Designing a minibinder against a Hydrotalea NUDIX protein

A phenylalanine sits beside a proline in one of the target's loops, a greasy spot in a site otherwise crowded with charged side chains. The target is a NUDIX domain-containing protein from Hydrotalea, possibly just one domain of it, and the binder is a helical minibinder of 84 residues. Every structure and every effect on binding described here is computed, and none is measured.

Target sequence: MKKKIIAGGGLITNEDDAVLMIYRRGKWDLPKGKKEENETIEACALREITEETGLQNLLIEAEITVTVHEYIDPFSGEAIEKHTHWFKMQAGKKEKLVPQSIEDIVEVKWIERNELNTYVKETYPTLIEVFQKAGYLN

Starting binder: MARPRDDDDEDGDPRYELYRILRRMARRLPPPSELSADEARRLGRERLEEGAALLREHGMADALPEAERIFDAMLAERARRARQ

In silico complex, binder last:
């Protein structure tokens, strides 16, 4: 059987309907991270976003979807099935953004709705599903 | 390439596992406001030693020379955010 790993992330918008994205190692991405024991998946998503972006005042509106993908653990050789729970969230545009540069996040940016497709073309394939189901991609 | 396709730059990346382990150790410390300087140094060293043991268990012994520097940077950032 494949080992399951659970992660949580967010599609975060502000008062102008801009979407928060992070830039790491040549790709635009949504903030996310793996769940730890003794936390809910909602708490995981909030924690990871705060750690990666510096945002503190986040409001979860709804779960968008769960994406599933597989990879091989390079240390154990085991097949991993990663389930990422994606939440729609709101934050204030005036809040200070602090990229987690220790972990190679070079930029955290509010992407205006009319520019979003340009950034999504340079993101990971699984994120296209998230944007589509949230109504942010044709 | 014949290897499985990654849809995420964190999957199978030892650097992200390094950061994840060290962040876990940092989270197991009491809030910075609750610690004297001596307590912070002692508890921080204990968490780092626990993290180093986990790194060895995960086959990441080659990261050990950097782990202290990275962990100290994480603790400094944690303290800065707590003051804001």
């Amino acid at each position: 059987m494949k080992k399951k790993i659970i992660a949580g992330g967010g599609l975060i918008t502000n008062e102008d309907d801009a979407v928060l994205m992070i830039y790491r190692r040549g790709k635009w991405d949504l903030p996310k991270g793996k769940k730890e024991e003794n936390e809910t998946i909602e708490a995981c998503a909030l924690r990871e976003i705060t750690e990666e972006t510096g945002l503190q005042n986040l409001l979860i509106e709804a779960e968008i979807t769960v994406t599933v993908h597989e990879y091989i653990d390079p240390f154990s050789g085991e097949a991993i099935e990663k389930h990422t729970h994606w939440f729609k969230m709101q934050a204030g545009k005036k809040e200070k953004l602090v990229p987690q540069s220790i972990e190679d996040i070079v930029e955290v940016k509010w992407i205006e709705r009319n520019e979003l497709n340009t950034y999504v073309k340079e993101t990971y394939p699984t994120l296209i599903e998230v944007f589509q189901k949230a109504g942010y991609l044709n | 390439m014949a290897r499985p396709r990654d849809d995420d730059d964190e999957d199978g990346d030892p650097r992200y596992e390094l950061y994840r382990i060290l962040r876990r150790m940092a989270r197991r410390l009491p809030p910075p406001s609750e610690l004297s300087a001596d307590e912070a140094r002692r508890l921080g060293r204990e968490r780092l030693e626990e993290g180093a043991a986990l790194l060895r268990e995960h086959g990441m012994a080659d990261a050990l020379p950097e782990a202290e520097r990275i962990f100290d940077a994480m603790l400094a950032e944690r303290a800065r955010r707590a003051r804001q």

That phenylalanine is the target's F75. All changes are made in the binder, and each mutant is built from and compared with the current lead, which at first is the starting design.

1. Q: What happens with R15E in helix 1 and M74T in helix 3? A: The mutant is predicted to bind far worse, and no reliable complex emerges. Binder R15 lies near the like-charged target R25, so glutamate looks attractive on paper, while binder M74 rests against target I102. A smaller, polar threonine may give up that hydrophobic contact, but the two effects cannot be separated.

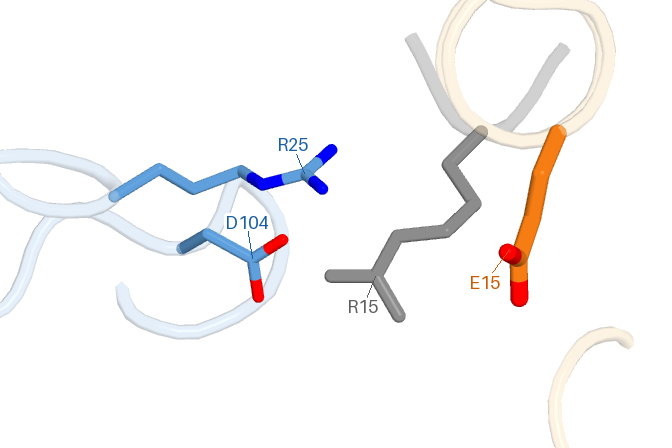
R15E beside target R25 and D104, with the old side chain gray, the new one orange and target residues blue. Only one of the repeated predictions is pictured each time, with dashes for its possible hydrogen bonds; the text goes by what most predictions agree on, which may be fewer bonds.

2. Q: What about E10D, in the N-terminal loop, with R15D? A: Predicted binding is again far worse, without a dependable pose. Binder E10 forms a salt bridge with target R24, which the shorter aspartate might not reach. An acid at position 15 has now featured in two losses, though never alone.

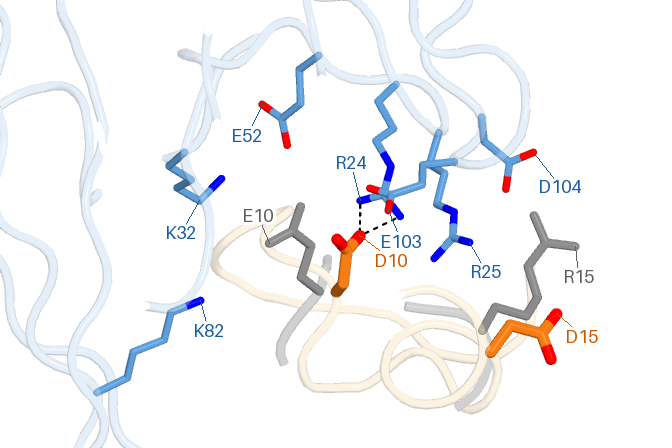
E10D and R15D among target R24, R25, K32, E52, K82, E103 and D104.

3. Q: How do R27Q in helix 1 and R81H in helix 3 fare? A: This pair is predicted to bind far worse, and its placement is uncertain. Binder R27 pairs with target E36 and E51, and binder R81 hydrogen-bonds to the backbone of target T50, E51 and V98. Neither replacement has arginine's reach or dependable positive charge, so either could be responsible.

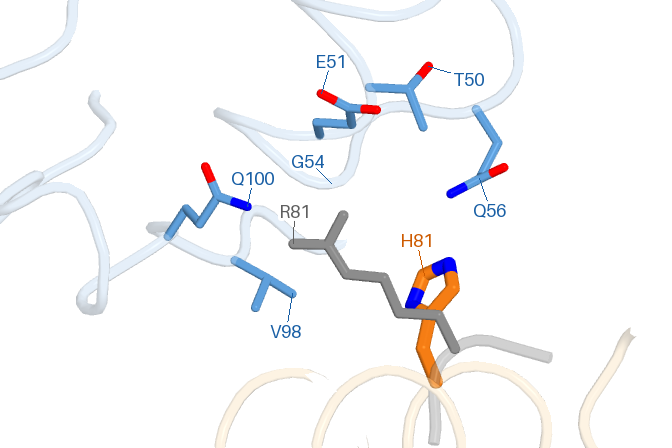
R81H with target T50, E51, V98 and Q100.

4. Q: What does D7P do in the N-terminal loop? A: The mutant is predicted to bind about as well as the current lead, and is not kept. Binder D7 leans on target H69, whereas proline makes no lasting contact. That touch appears dispensable.

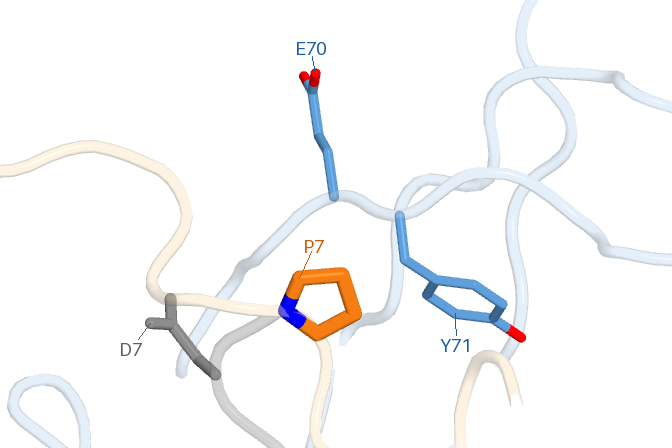
D7P near target E70 and Y71, with the old binder overlaid on the new pose.

5. Q: And E46V, in helix 2? A: It is predicted to bind worse, with no trustworthy pose. Binder E46 has no persistent contact with the target, so the contacts do not explain this. Valine is a poor helix former and might unsettle the binder's own fold.

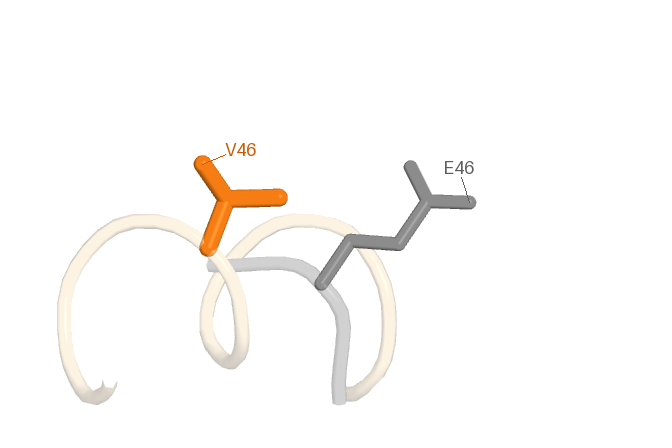
E46V, with the mutant overlaid on the earlier design's pose and no target residue close enough to draw.

6. Q: What follows from R23H in helix 1 together with R81W? A: The mutant is predicted to bind far worse and cannot be placed with confidence. Binder R23 forms salt bridges with target E48, E51 and E103, a cluster that a short, mostly neutral histidine would serve poorly. Tryptophan, for its part, is unlikely to reproduce the backbone hydrogen bonds of binder R81. Both may contribute.

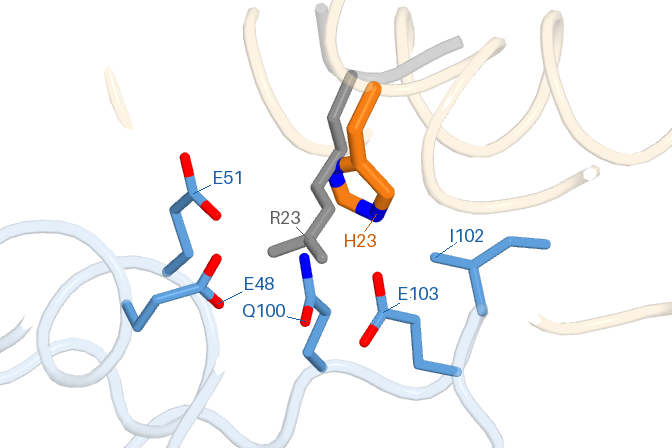
R23H with target E48, E51, Q100, I102 and E103.

7. Q: Suppose we combine D13Q, just before helix 1, with R27T? A: The prediction is far worse binding, with no settled complex. Binder D13 pairs with target R25, and binder R27 with target E36 and E51. Both changes remove a charge that faces opposite charge, a plausible cost that we cannot apportion.

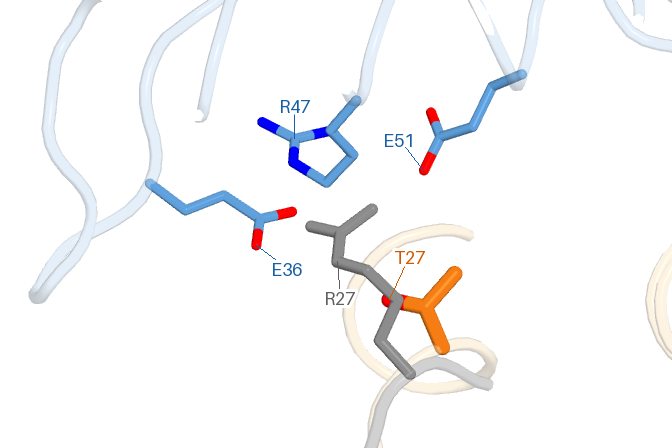
R27T beside target E36, R47 and E51.

8. Q: What comes of D6P in the loop and H58R in helix 2? A: This mutant is predicted to bind better and becomes the current lead. Binder H58 only grazes target F75, but arginine lies against that ring and forms a salt bridge with target D73. Position 6 merely trades a faint touch on target Y71 for one on Y124. Elsewhere, binder E10 pairs with target K82, and binder Y19 hydrogen-bonds to target D104. The arginine is the likelier cause, though it is not tested alone.

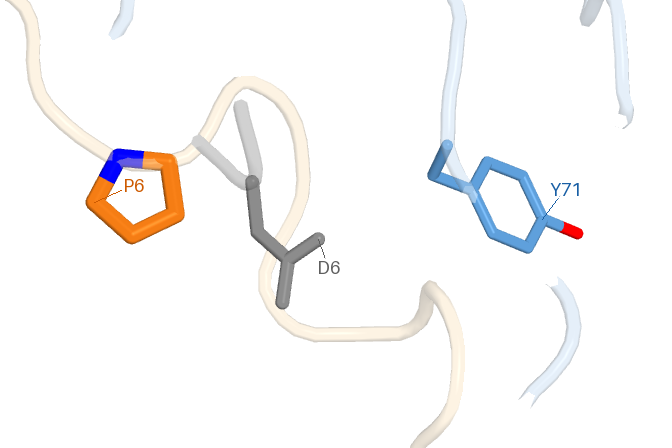
D6P near target Y71.

9. Q: What if we reverse a charge in helix 1 with R20D? A: Predicted binding is about the same, so the current lead stays. Binder R20 pairs with target E36 but presses against the like-charged target K34, which aspartate only brushes. Binder R24 also loses its bridge to target E36. Relief of repulsion may roughly offset the lost attraction.

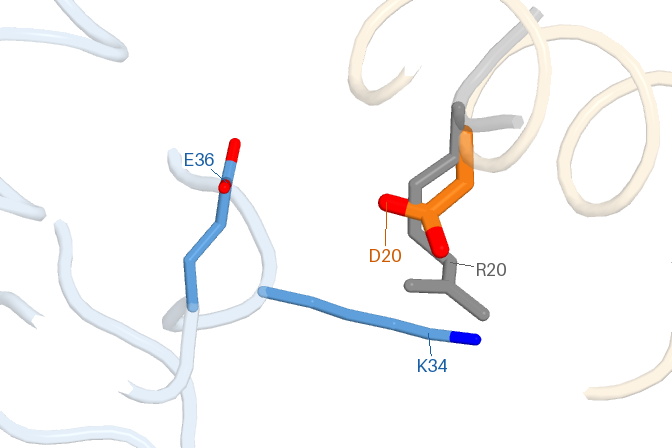
R20D with target K34 and E36.

10. Q: How does R27E do alongside A73N in helix 3? A: The pair is predicted to bind far worse, and no convincing pose is found. Glutamate at 27 would face target E36 and E51, the acids that arginine attracts. Binder A73 only skims target I102. Glutamine, threonine and glutamate at 27 have all accompanied large losses, which suggests a need for arginine, although each came with a second change.

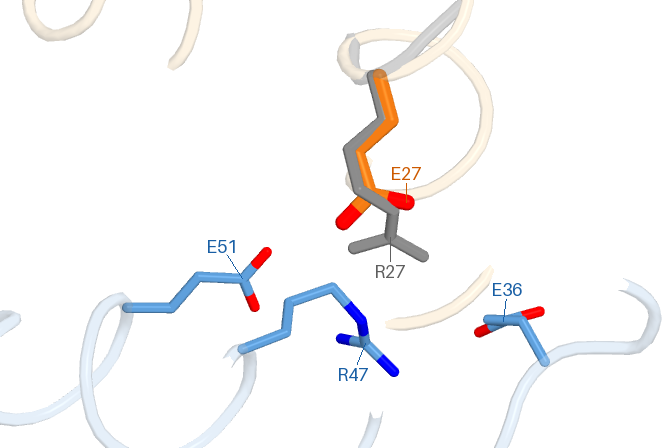
R27E by target E36, R47 and E51, with the mutant overlaid on the earlier design's pose.

11. Q: What does the reversal D9R do in the loop? A: The mutant is predicted to bind better, and takes over as the current lead. Binder D9 sits near target D29, acid against acid. Arginine makes a salt bridge there and still rests on target Y124, and binder P14 gains contact with target P74. Turning repulsion into attraction apparently outweighs having the positive target K32 nearby.

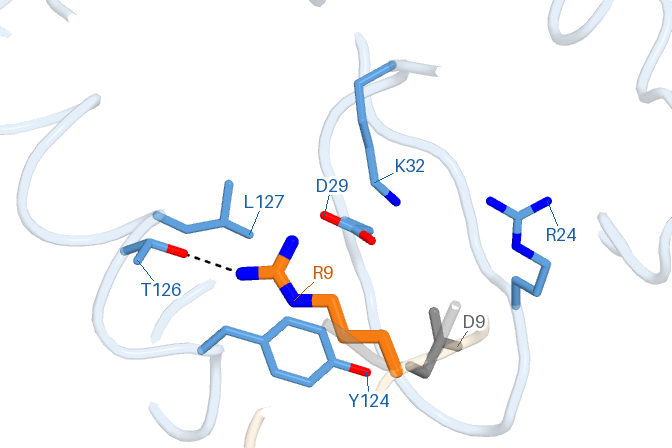
D9R among target R24, D29, K32, Y124, T126 and L127.

12. Q: What is the effect of D11E, one extra methylene in the same loop? A: Binding is predicted to be far worse. Binder D11 forms salt bridges with target K34 and K82, hydrogen-bonds to target H69 and lies against target Y71. Glutamate keeps only the tyrosine contact, and binder E10 loses target R24. Binder D8 picks up target H69 and K82, evidently without compensating. The charge is unchanged, so length seems to be what matters.

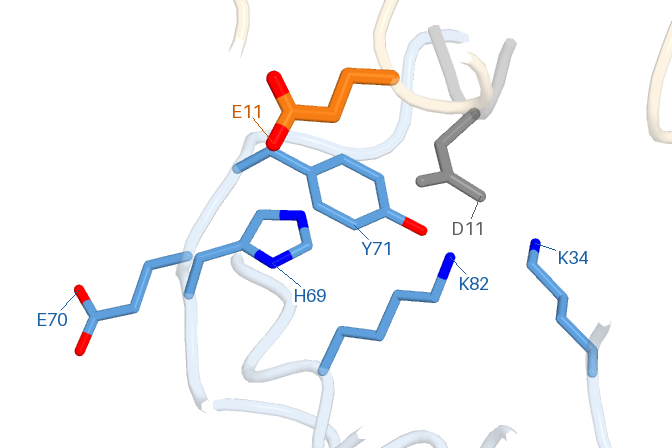
D11E with target K34, H69, E70, Y71 and K82.

13. Q: What about exchanging rings in helix 1 with Y19H? A: This mutant is predicted to bind far worse. Binder Y19 rests on target E103, and histidine keeps that contact while adding contact with target I102 and a hydrogen bond to its backbone. However, binder P14 leaves target P74, and binder Y16 leaves target R24 and R25. The smaller ring may shift the helix, so that local gains cost contacts farther along.

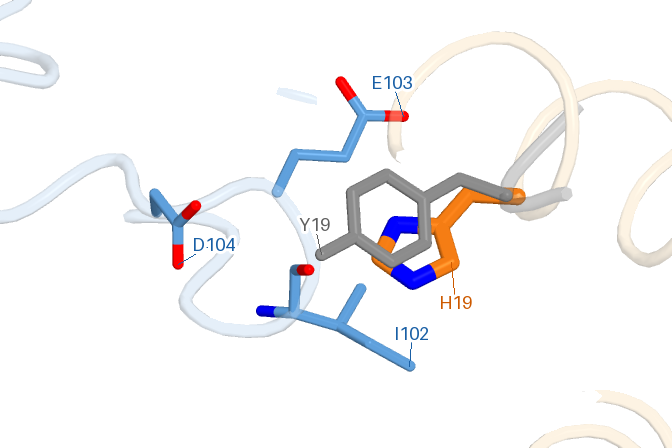
Y19H beside target I102, E103 and D104.

14. Q: How do E10D and the helix 3 change M60L fare together? A: They yield a mutant predicted to bind worse. Binder E10 bridges to target R24 and K32, while aspartate holds only K32. Leucine at 60 meets target F75, as methionine does. The shortened acid is the more visible suspect, but the leucine is not cleared.

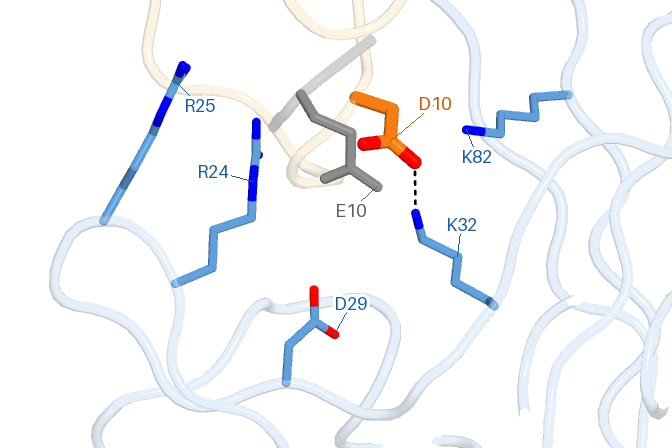
E10D with target R24, R25, D29, K32 and K82.

15. Q: What happens when R20D comes with M25Q, also in helix 1? A: The mutant is predicted to bind better and is now the current lead. Aspartate again replaces a like-charge contact with target K34 by a light touch, giving up the bridge to target E36. Neither methionine nor glutamine at 25 holds the target steadily. Binder Y16 and Y19 gain contacts with target D104. R20D alone was neutral before D9R was present, so the gain could reflect M25Q, the new background or both.

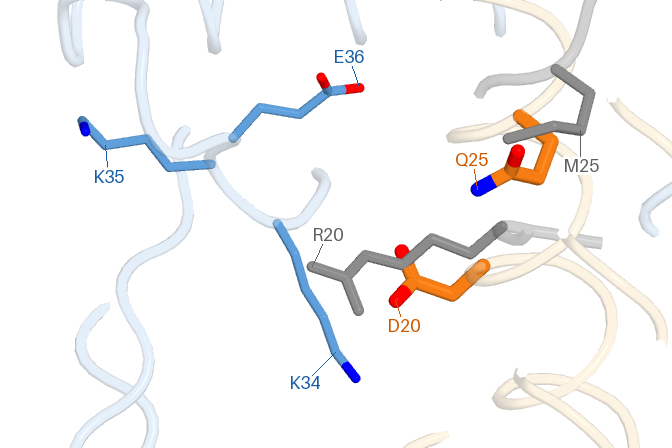
R20D and M25Q near target K34, K35 and E36.

16. Q: What if R9D and D20R restore two starting residues? A: Far worse binding is predicted. Binder R9 pairs with target D29, whereas aspartate turns to target R25 and loses touch with target H69. Arginine at 20 again crowds target K34, without regaining its bridge to target E36. Both charges seem less well placed.

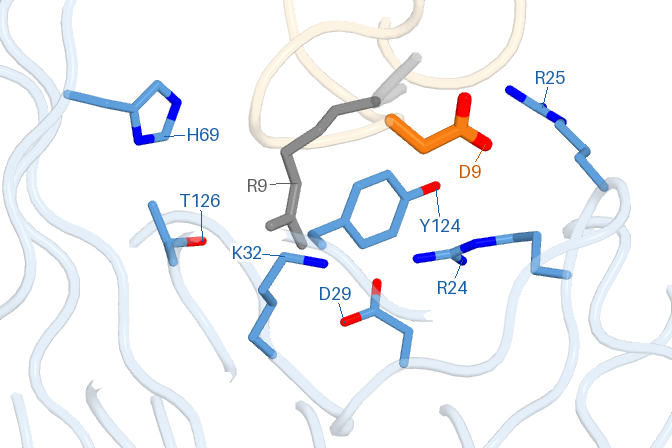
R9D among target R24, R25, D29, K32, H69, Y124 and T126.

17. Q: And R9D combined with D7P? A: This one is predicted to bind far worse. Position 9 keeps target Y124 but loses D29 and H69, and proline at 7 drops faint contacts with target H69 and Y124. Since D7P was neutral in the starting design, suspicion falls mainly on losing the arginine.

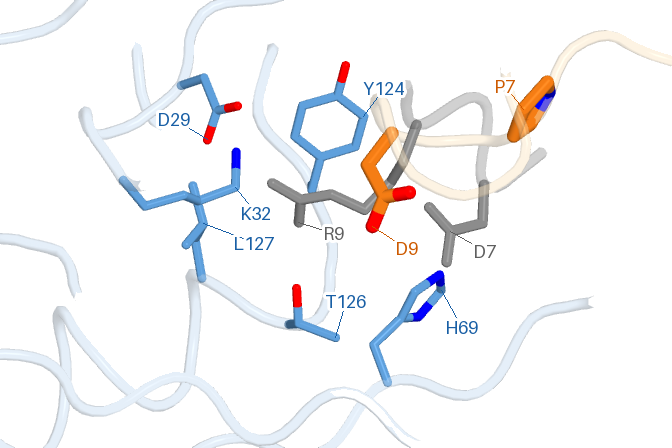
R9D and D7P with target D29, K32, H69, Y124, T126 and L127.

18. Q: What does R9D do with D62A in helix 3? A: The mutant is predicted to bind worse. Aspartate at 9 makes no lasting target contact, and position 62 makes none before or after. Binder Y16 also loses target D104, and binder R81 no longer rests on target E51. Every return to aspartate at 9 has accompanied a loss, in keeping with the gain from D9R alone.

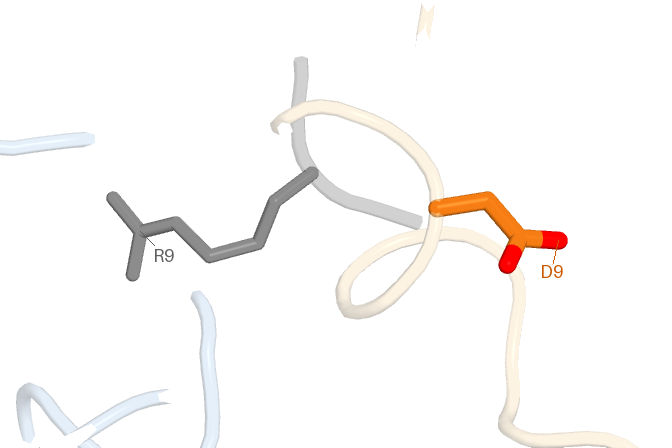
R9D, with the old binder overlaid on the new pose and no target residue close enough to draw.

The best design overall is mutant 15, which carries D6P, D9R, R20D, M25Q and H58R. It is predicted to bind far better than the start, with a confidently modelled interface.

Final binder: MARPRPDDREDGDPRYELYDILRRQARRLPPPSELSADEARRLGRERLEEGAALLRERGMADALPEAERIFDAMLAERARRARQ

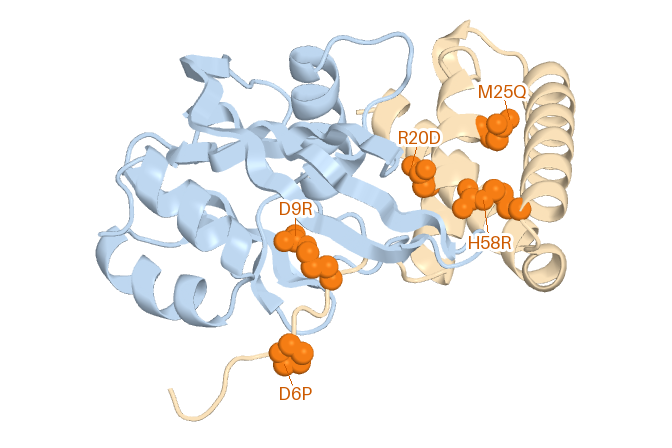
The final complex, with the target pale blue, the binder pale orange and side chains that differ from the start as orange spheres.

So what does this target want? In the binder's loop, the predictions favor charges matched residue by residue: arginine at 9 for target D29, and a short aspartate at 11 for target K82, next to H69 and Y71. In helix 1 they favor tyrosine at 19, against target E103 and D104. Single changes support these three choices.

Paired changes and modelled contacts suggest the rest. Binder E10 reaches target R24 and K32, and binder D13 meets target R25. Long, positive arginines suit the acidic patches, with binder R15 at target D104, R23 at E103, R27 at E36, E48 and E51, and R58 at D73. Binder R81 hydrogen-bonds to the backbone of target T50 and E51. Nonpolar side chains cover the greasy spots, with binder P14 and M60 on target F75, and binder A73 and M74 on target I102. Aspartate is acceptable at 20, near target K34.

The predictions argue against an acid at 9, a longer acid at 11 and histidine at 19. Less directly, they discourage shortening binder E10 or replacing the arginines at 15, 23, 27 and 81. They also disfavor valine at 46, even though that position makes no steady contact with the target.